# Reading a binder one mutation at a time: a Pontibacter Hsp90-activator-like domain

The target is the Activator of Hsp90 ATPase homologue 1/2-like C-terminal domain-containing protein from Pontibacter.

Target sequence: MSDKNLFEVEVNYTYTGNPEVVYSAWLNEQLARQWFAPGLGETEPVEIAAEVGGRFCIVQVRDGQPVSHHGEYLTLDQPYLISFTWAMDDMEDVDTVTIHIKPAGGGSAVRLVHQMDETWKDYADRTREAWLGMMQQMDELISR

Starting binder: SSKVVKELLKELKKILKVLQKVANGTGTFKEVKKARKRQKKLEKKYPNGSKSDRKLLKAFAKVVIAAVMAFIWGYDDIKKKVEELAKLL

Predicted complex (target, then binder):
Amino acid sequence: MSDKNLFEVEVNYTYTGNPEVVYSAWLNEQLARQWFAPGLGETEPVEIAAEVGGRFCIVQVRDGQPVSHHGEYLTLDQPYLISFTWAMDDMEDVDTVTIHIKPAGGGSAVRLVHQMDETWKDYADRTREAWLGMMQQMDELISR
Amino acid sequence: SSKVVKELLKELKKILKVLQKVANGTGTFKEVKKARKRQKKLEKKYPNGSKSDRKLLKAFAKVVIAAVMAFIWGYDDIKKKVEELAKLL
Repeated sequence: MSDKNLFEVEVNYTYTGNPEVVYSAWLNEQLARQWFAPGLGETEPVEIAAEVGGRFCIVQVRDGQPVSHHGEYLTLDQPYLISFTWAMDDMEDVDTVTIHIKPAGGGSAVRLVHQMDETWKDYADRTREAWLGMMQQMDELISR
Repeated sequence: SSKVVKELLKELKKILKVLQKVANGTGTFKEVKKARKRQKKLEKKYPNGSKSDRKLLKAFAKVVIAAVMAFIWGYDDIKKKVEELAKLL
């Protein structure tokens, strides 16, 4: 019996790009620098080792305070599935994010599932809004 | 016990002080991270406390999380939440 009280946030977005383009955009350092959390000020480089067991780290500076977002890739089934852990700085909170990509006409239907501790459930809508904003920015970038 | 309640309240006051700094614009993310770590430690230390102790710990968890979200994603001002939390002590 699991001791964890987990809660899931689901985000659906339809991209104009095909699954290969979308998959690559999630894992591309130069694109991630641009789509991750709009308003990156004094940003450190984005580092992504796109392999199972590889790590990513994205540093965002807000009001002079650096916040690192980092994790480990759990599954990379190109172009249909990406999953990874997600943590911030040295905080003990560790989430899991899973991204399902499938064809939708000439584009892609993406379902993102962000699994987090139940104590964060009041921020489900805001978490959805943050992911939607990043996905919209990503779609803008890959459409150029 | 009275000793246990006094220890819990002392620790919660340390967290509240950080939250008040955030509400007043003088808090740092480093302080908020430390407050989150302390808050989680208290939940582990008092998992089967009284109903009122558990309700108090849950109330603190919600406001600490709000402070974290304010730094990471620029979410709402937490001043009102911190004022209401202070009334519980």

Every verdict on binding below comes from a predicted score for the interface, and the structures are computed as well; nothing here has been measured.

## 1. Position 72, isoleucine to glutamine

Is this binder improved by I to Q at position 72? It appears not; predicted binding stays about the same. I72 sits on the binder's third helix, where its backbone hydrogen-bonds to the target's R62 and its side chain packs against the target's M88. Q72 keeps both contacts and also reaches the target's H69. Glutamine is polar but about as long as isoleucine, which may be why the swap costs so little. The mutation is not carried forward, and the starting design remains the best design so far.

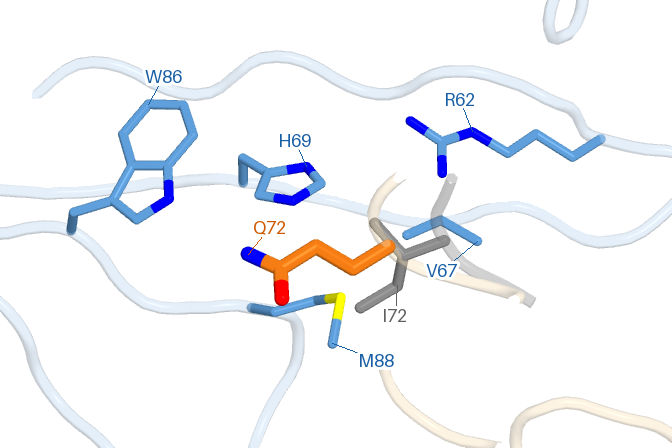
Close-up of I72Q, with the old side chain in gray, the new one in orange and target residues including R62, H69 and M88 in blue. These views use one predicted model apiece and draw its polar contacts as dashes; a bond that most other predictions lack is treated as absent in the text.

## 2. Position 76, aspartate to serine

Is D to S at position 76 harmful or helpful? Neither, apparently: the modelled binding hardly moves. D76 lies in the loop after the third helix and forms a salt bridge with the target's R126. Serine has no charge to offer that arginine, and S76 makes no steady contact with the target. Losing a salt bridge sounds expensive, but the unchanged prediction suggests this one contributes little. The starting design stays in place.

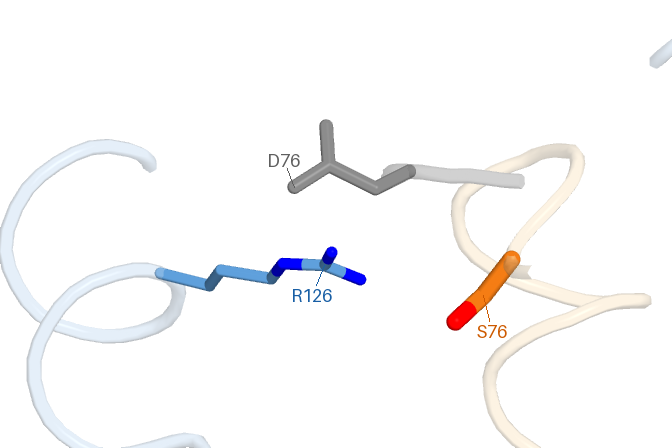
Close-up of D76S beside the target's R126.

## 3. Position 75, tyrosine to phenylalanine

If I introduce Y to F at position 75, does binding go down? No, it is predicted to hold steady. Y75 is in the same loop, packing on the target's Y123 and R126, and its side chain also hydrogen-bonds to the backbone of R126. Phenylalanine lacks the hydroxyl, so that hydrogen bond disappears while the packing on both residues remains. The likely reading is that the ring matters at least as much as the hydroxyl here. The best design so far is still the starting one.

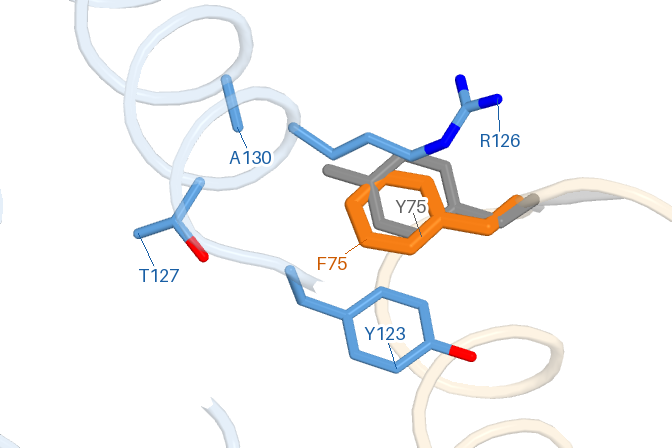
Close-up of Y75F, with the target's Y123, R126, T127 and A130.

## 4. Positions 66 and 73, two new tyrosines

Are A to Y at position 66 and W to Y at position 73 something I'd regret ordering, binding-wise? Probably; together they make predicted binding worse. Both positions are on the third helix. A66 only grazes the target's Y123, and W73 has light contact with F36, A37 and R62. With both tyrosines in place, the model no longer settles on a trustworthy placement, so there are no new contacts to interpret. One possibility is that a bulky ring fits poorly where a small alanine sat, but the two mutations were not separated. Neither is kept.

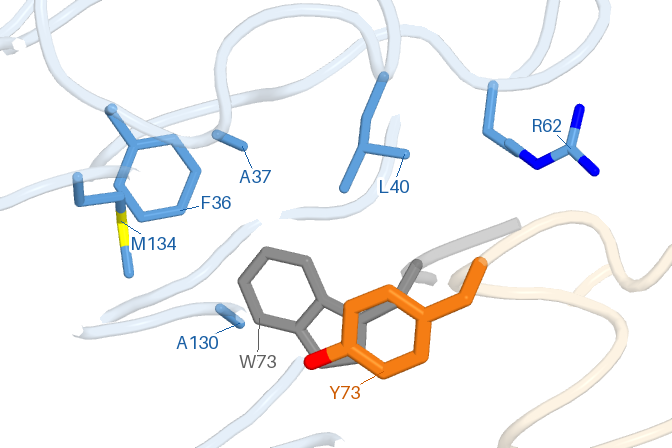
Close-up of W73Y, with target residues including F36, A37, L40 and R62.

## 5. Position 65, isoleucine to asparagine

What does I to N at position 65 do to binding? It strengthens it, according to the prediction. I65 is on the third helix, packed against the target's T119, W120 and Y123. N65 gives up some of that packing, keeping only W120, but its side chain gains a hydrogen bond to the backbone of T119. That polar contact plausibly repays the lost greasy surface. N65 is carried forward, and this becomes the best design so far.

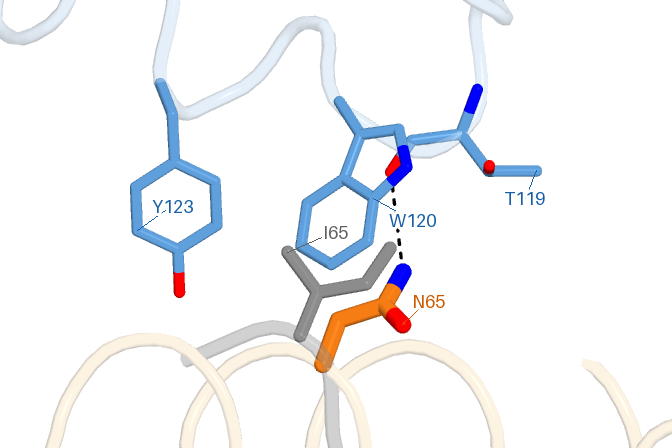
Close-up of I65N, with the target's T119, W120 and Y123.

## 6. Position 55, lysine to glutamate

Is K to E at position 55 likely to be harmful to binding? No, likely neutral. K55 is on the third helix but has no steady contact with the target, and neither does E55. Even a full reversal of charge should matter little at a site that touches nothing. A few contacts shift elsewhere, including a backbone hydrogen bond from the binder's A66 to the target's Y123, without a visible benefit in the prediction. The mutation is left behind, and the design carrying N65 remains the best.

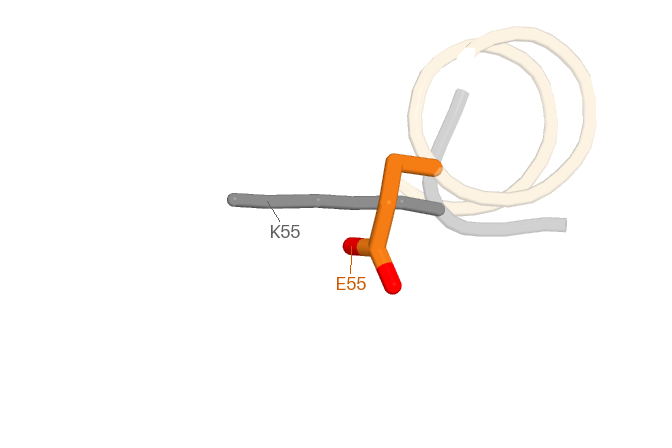
Close-up of K55E, where no target residue is close enough to be drawn.

## 7. Positions 29, 36 and 68

Is this binder improved by F to W at position 29, R to Y at position 36 and V to I at position 68? It appears so, with a plain gain in predicted binding. On the second helix, F29 packs on the target's V67; W29 keeps that contact, adds M91 and hydrogen-bonds to D89. Also on that helix, R36 packs on M91 and W120 and forms a salt bridge with D93. Y36 trades the salt bridge for hydrogen bonds to D93 and to the backbone of E92 and D93, and still packs on M91. On the third helix, I68 packs on M91 and W120 just as V68 did. The larger aromatic rings, which can both pack and hydrogen-bond, may suit this mixed surface, though the round cannot say which mutation matters most. All three are carried forward in a new best design.

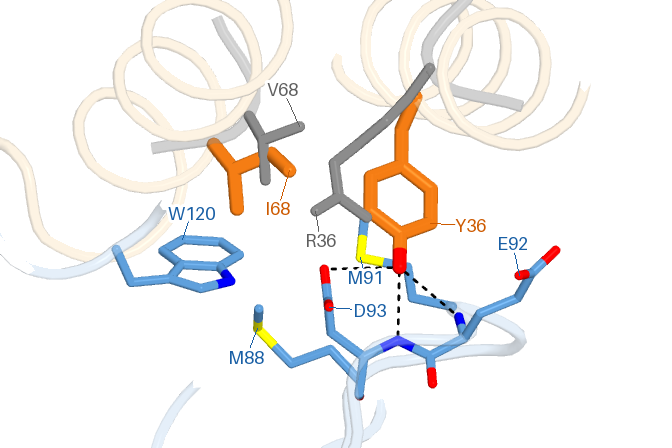
Close-up of R36Y and V68I, with target residues including M91, E92, D93 and W120.

## 8. Positions 62 and 68

Are K to G at position 62 and I to H at position 68 harmful or helpful? Harmful, apparently, and by a large margin. Both residues are on the third helix: K62 packs on the target's T119, and I68 packs on M91 and W120. The model finds no reliable arrangement for the double mutant, so its contacts can't be read. Histidine is more polar than isoleucine and probably a poorer partner for M91 and W120, but glycine arrives at the same time and may share the blame. The best design so far is unchanged.

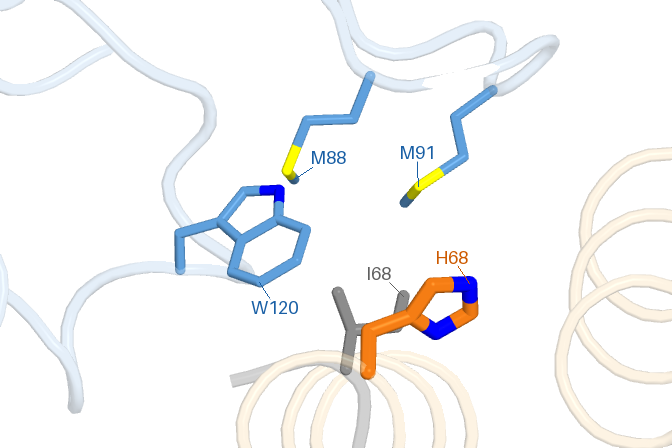
Close-up of I68H, with the target's M88, M91 and W120.

## 9. Position 61, alanine to valine

If I introduce A to V at position 61, does binding go down? No, it is predicted to go up. A61 is on the third helix and packs on the target's T119, and V61 does the same with a slightly larger side chain. The contacts don't explain the gain well: the binder's K58 loses a salt bridge with E118, and N65 loses its hydrogen bond to T119, while A66 gains a backbone hydrogen bond to Y123. The extra nonpolar bulk may help, but that is a guess. V61 is carried forward into the new best design.

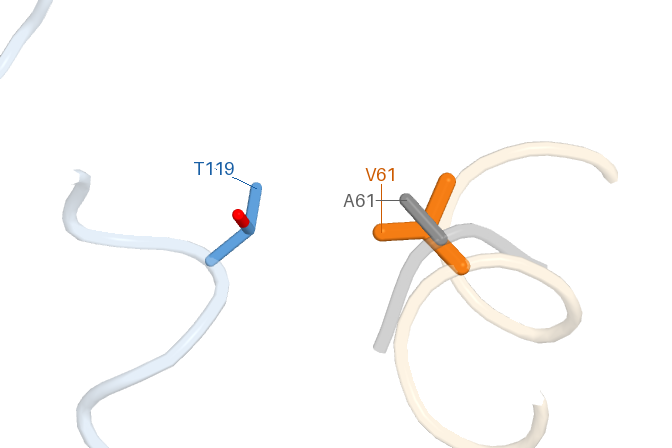
Close-up of A61V beside the target's T119.

## 10. Positions 71 and 75

Are F to D at position 71 and Y to W at position 75 something I'd regret ordering, binding-wise? Probably; the pair is expected to bind worse. F71, on the third helix, packs on the target's R62 and Q65, and its backbone hydrogen-bonds to R62. D71 keeps only the backbone bond. In the loop, W75 actually gains contacts, adding T127 and A130 to Y123 and R126. So the likelier weak point is the lost ring at position 71, although neither mutation was tried alone. Both are dropped.

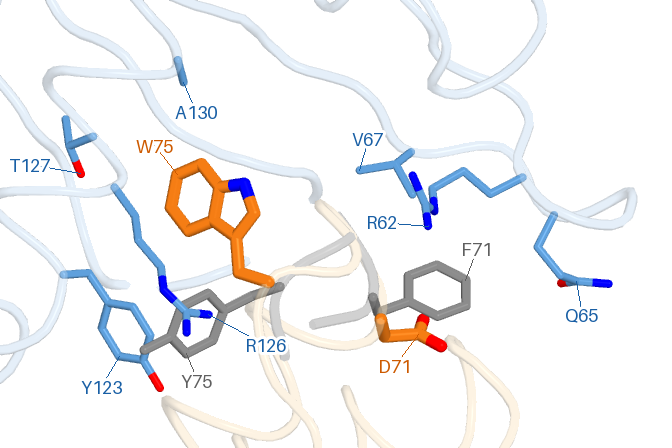
Close-up of Y75W and F71D, with target residues including R62, Q65, Y123 and R126.

## 11. Position 55 again

What does K to E at position 55 do to binding, now that the surrounding design has changed? Nothing notable; predicted binding holds steady. As before, neither K55 nor E55 has a steady contact with the target, which fits the lack of response. Two different backgrounds now give the same answer. The best design so far still has lysine here.

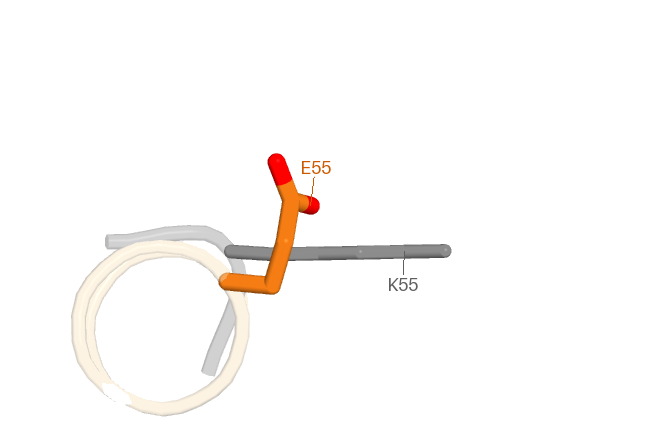
Close-up of K55E in the updated design, with no target residue near enough to be drawn.

## 12. Positions 28, 71 and 74

Are T to K at position 28, F to Y at position 71 and G to Q at position 74 likely to be harmful to binding? No, likely neutral as a set. T28, in a loop, has only slight contact with the target's Q65, and K28 has none that lasts. On the third helix, Y71 keeps the backbone bond to R62 and the packing on it, and adds a side-chain hydrogen bond to the backbone of R62, but stops packing on Q65. In the next loop, Q74 packs on L40, where G74 made only slight contact. Gains and losses may simply cancel. None of the three is carried forward.

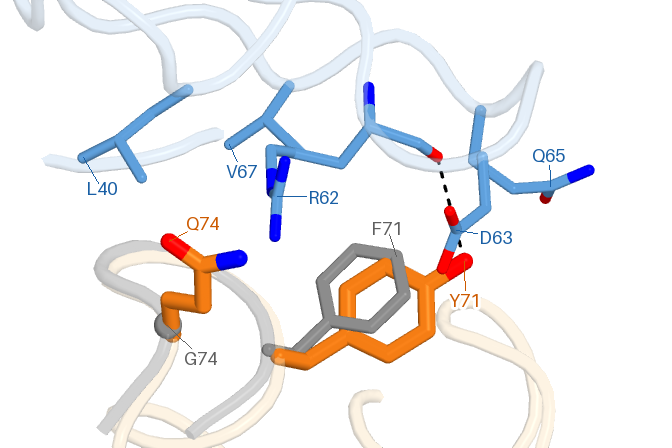
Close-up of F71Y and G74Q, with target residues including L40, R62 and Q65.

## 13. Position 72, isoleucine to valine

Is this binder improved by I to V at position 72? It appears not; the prediction is about the same. I72 packs on the target's V67 and M88, with a backbone hydrogen bond to Q60. V72 keeps M88 and the Q60 bond, adds a backbone bond to R62, and loses V67. Valine is a little smaller but just as nonpolar, so a small effect is unsurprising. Isoleucine stays in the best design so far.

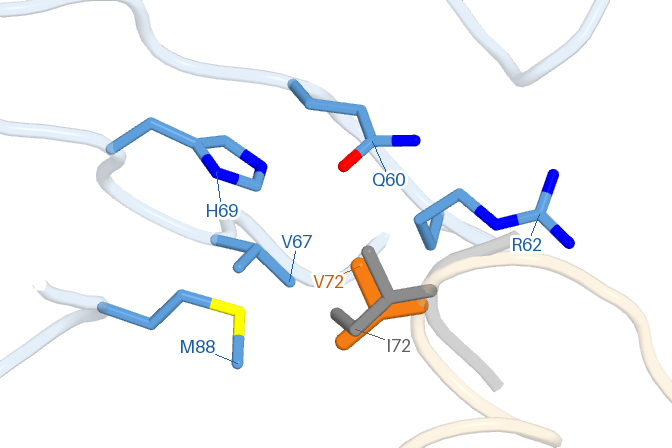
Close-up of I72V, with target residues including Q60, R62, V67 and M88.

## 14. Positions 36, 44 and 61

Are Y to F at position 36, K to A at position 44 and V to Y at position 61 harmful or helpful? Harmful, apparently. On the second helix, F36 still packs on the target's M91 and D93 but loses every side-chain hydrogen bond that Y36 made to E92 and D93. Further along that helix, A44 loses K44's salt bridge with E92. On the third helix, Y61 still packs on T119. Lost polar contacts with the acidic residues are a reasonable suspect, though the three mutations can't be told apart. All are discarded.

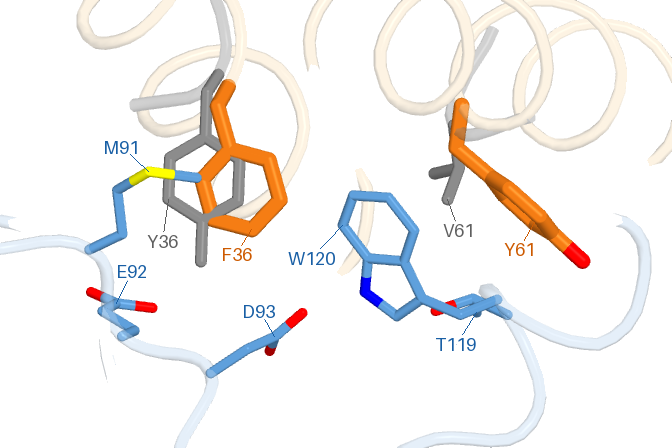
Close-up of Y36F and V61Y, with the target's M91, E92, D93, T119 and W120.

## 15. Positions 33 and 72

If I introduce K to V at position 33 and I to V at position 72, does binding go down? No, it is predicted to go up. K33, on the second helix, packs on the target's D89 and forms a salt bridge with it; V33 only lightly touches D90 and M91. V72 keeps I72's contacts and adds a backbone bond to R62. On this same background V72 alone changed nothing, so the gain points to V33, or to the two together. Nearby, W29 now packs on D89, Y36 on E92 and K37 on D90, which may offset the lost charge pair. Both valines are carried forward in the new best design.

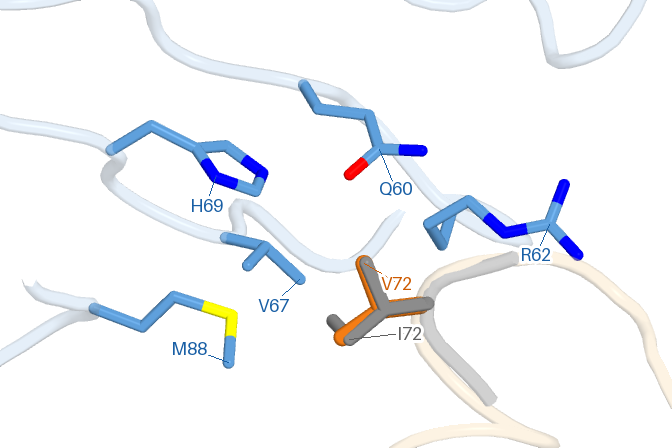
Close-up of I72V in the design that also carries K33V, with target residues including Q60, R62, V67 and M88.

## 16. Positions 65, 75 and 78

Are N to V at position 65, Y to G at position 75 and I to P at position 78 something I'd regret ordering, binding-wise? No, together they improve predicted binding. V65 packs on the target's W120 and Y123, whereas N65 packs on W120 and hydrogen-bonds to the backbone of T119. In the loop, G75 gives up most of Y75's contact with Y123 and R126. Position 78, on the fourth helix, has no steady target contact before or after. Elsewhere M69 now packs on R126, and W73 on A130 and M134. Removing the large side chain at 75 may have made room for these, but no single mutation can claim the gain. All three are carried forward.

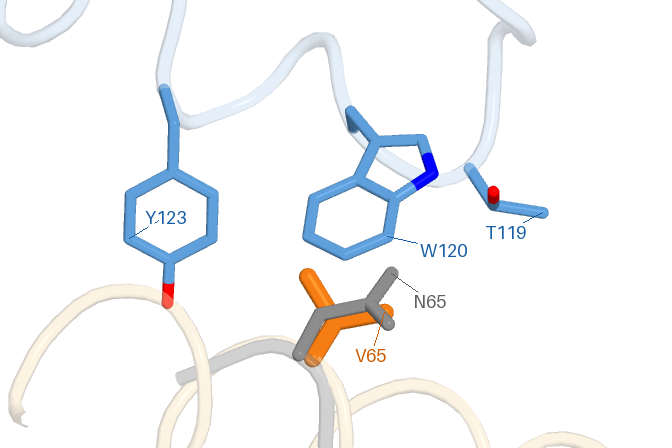
Close-up of N65V, with the target's T119, W120 and Y123.

## 17. Positions 40, 62 and 71

What do K to M at position 40, K to F at position 62 and F to L at position 71 do to binding? They weaken it greatly, according to the prediction. K40, on the second helix, packs on the target's E92 and forms a salt bridge with D93. On the third helix, K62 barely meets D122, while F71 packs on R62, Q65 and V67. The triple mutant has no dependable predicted placement. Methionine can't replace lysine's charge beside D93, which may be part of the problem, but the round doesn't isolate it. None of the three is kept.

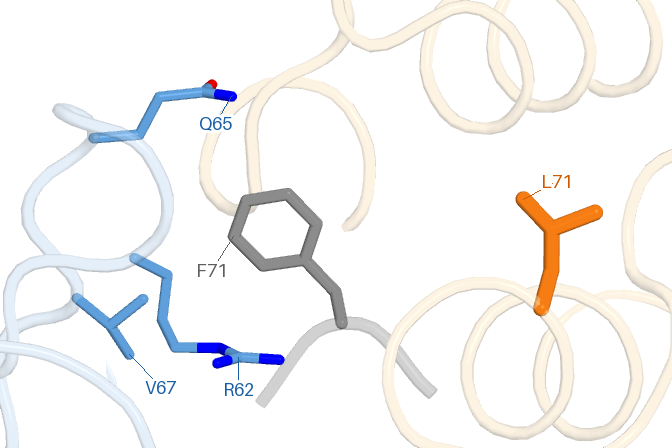
Close-up of F71L, the variant laid onto the earlier design's pose, with the target's R62, Q65 and V67.

## The design that comes out on top

The overall best is the design from round 16, predicted to bind far better than the starting one, with a confident modelled interface.

Best design: SSKVVKELLKELKKILKVLQKVANGTGTWKEVVKAYKRQKKLEKKYPNGSKSDRKLLKAFVKVVVAAIMAFVWGGDDPKKKVEELAKLL

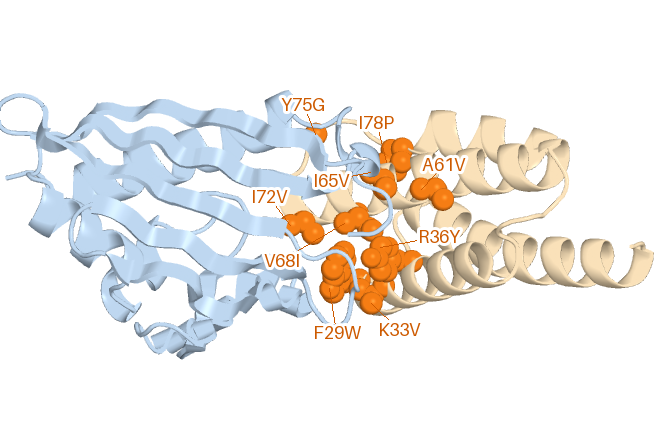
The whole complex, with the target in pale blue, the binder in pale orange and the side chains that differ from the start as orange spheres.

## What this target wants from a binder

The predictions favor a binder that meets two kinds of surface at once. Along the target's acidic stretch, D89 to D93, the second helix does well with W29 and Y36, which combine packing with hydrogen bonds, and with lysines at 37, 40 and 44 that pair with acidic residues. Not every lysine is needed: valine at 33 seems to be an improvement. Stripping polar groups from 36 and 44, or charge from 40, appears only in losing combinations, so it is best avoided, if not proven harmful.

Against M88, M91, W120 and Y123, the third helix favors nonpolar side chains: I68, M69 and V72. Position 72 is forgiving, since glutamine also held steady. Position 65 has improved both with asparagine and, in a later combination, with valine, so no single rule fits it. Valine at 61 helps by itself, while tyrosine there appears only in a losing set.

Large aromatics look valuable at 71 and 73, where F71 meets R62, Q65 and V67, and W73 reaches L40, H69, W86, R126, A130 and M134. Tyrosine at 71 was tolerated, but aspartate and leucine there, like tyrosine at 73, came with losses in mixed rounds. The loop at 75 and 76 seems to need neither a large side chain nor a salt bridge, and position 55 is free to vary.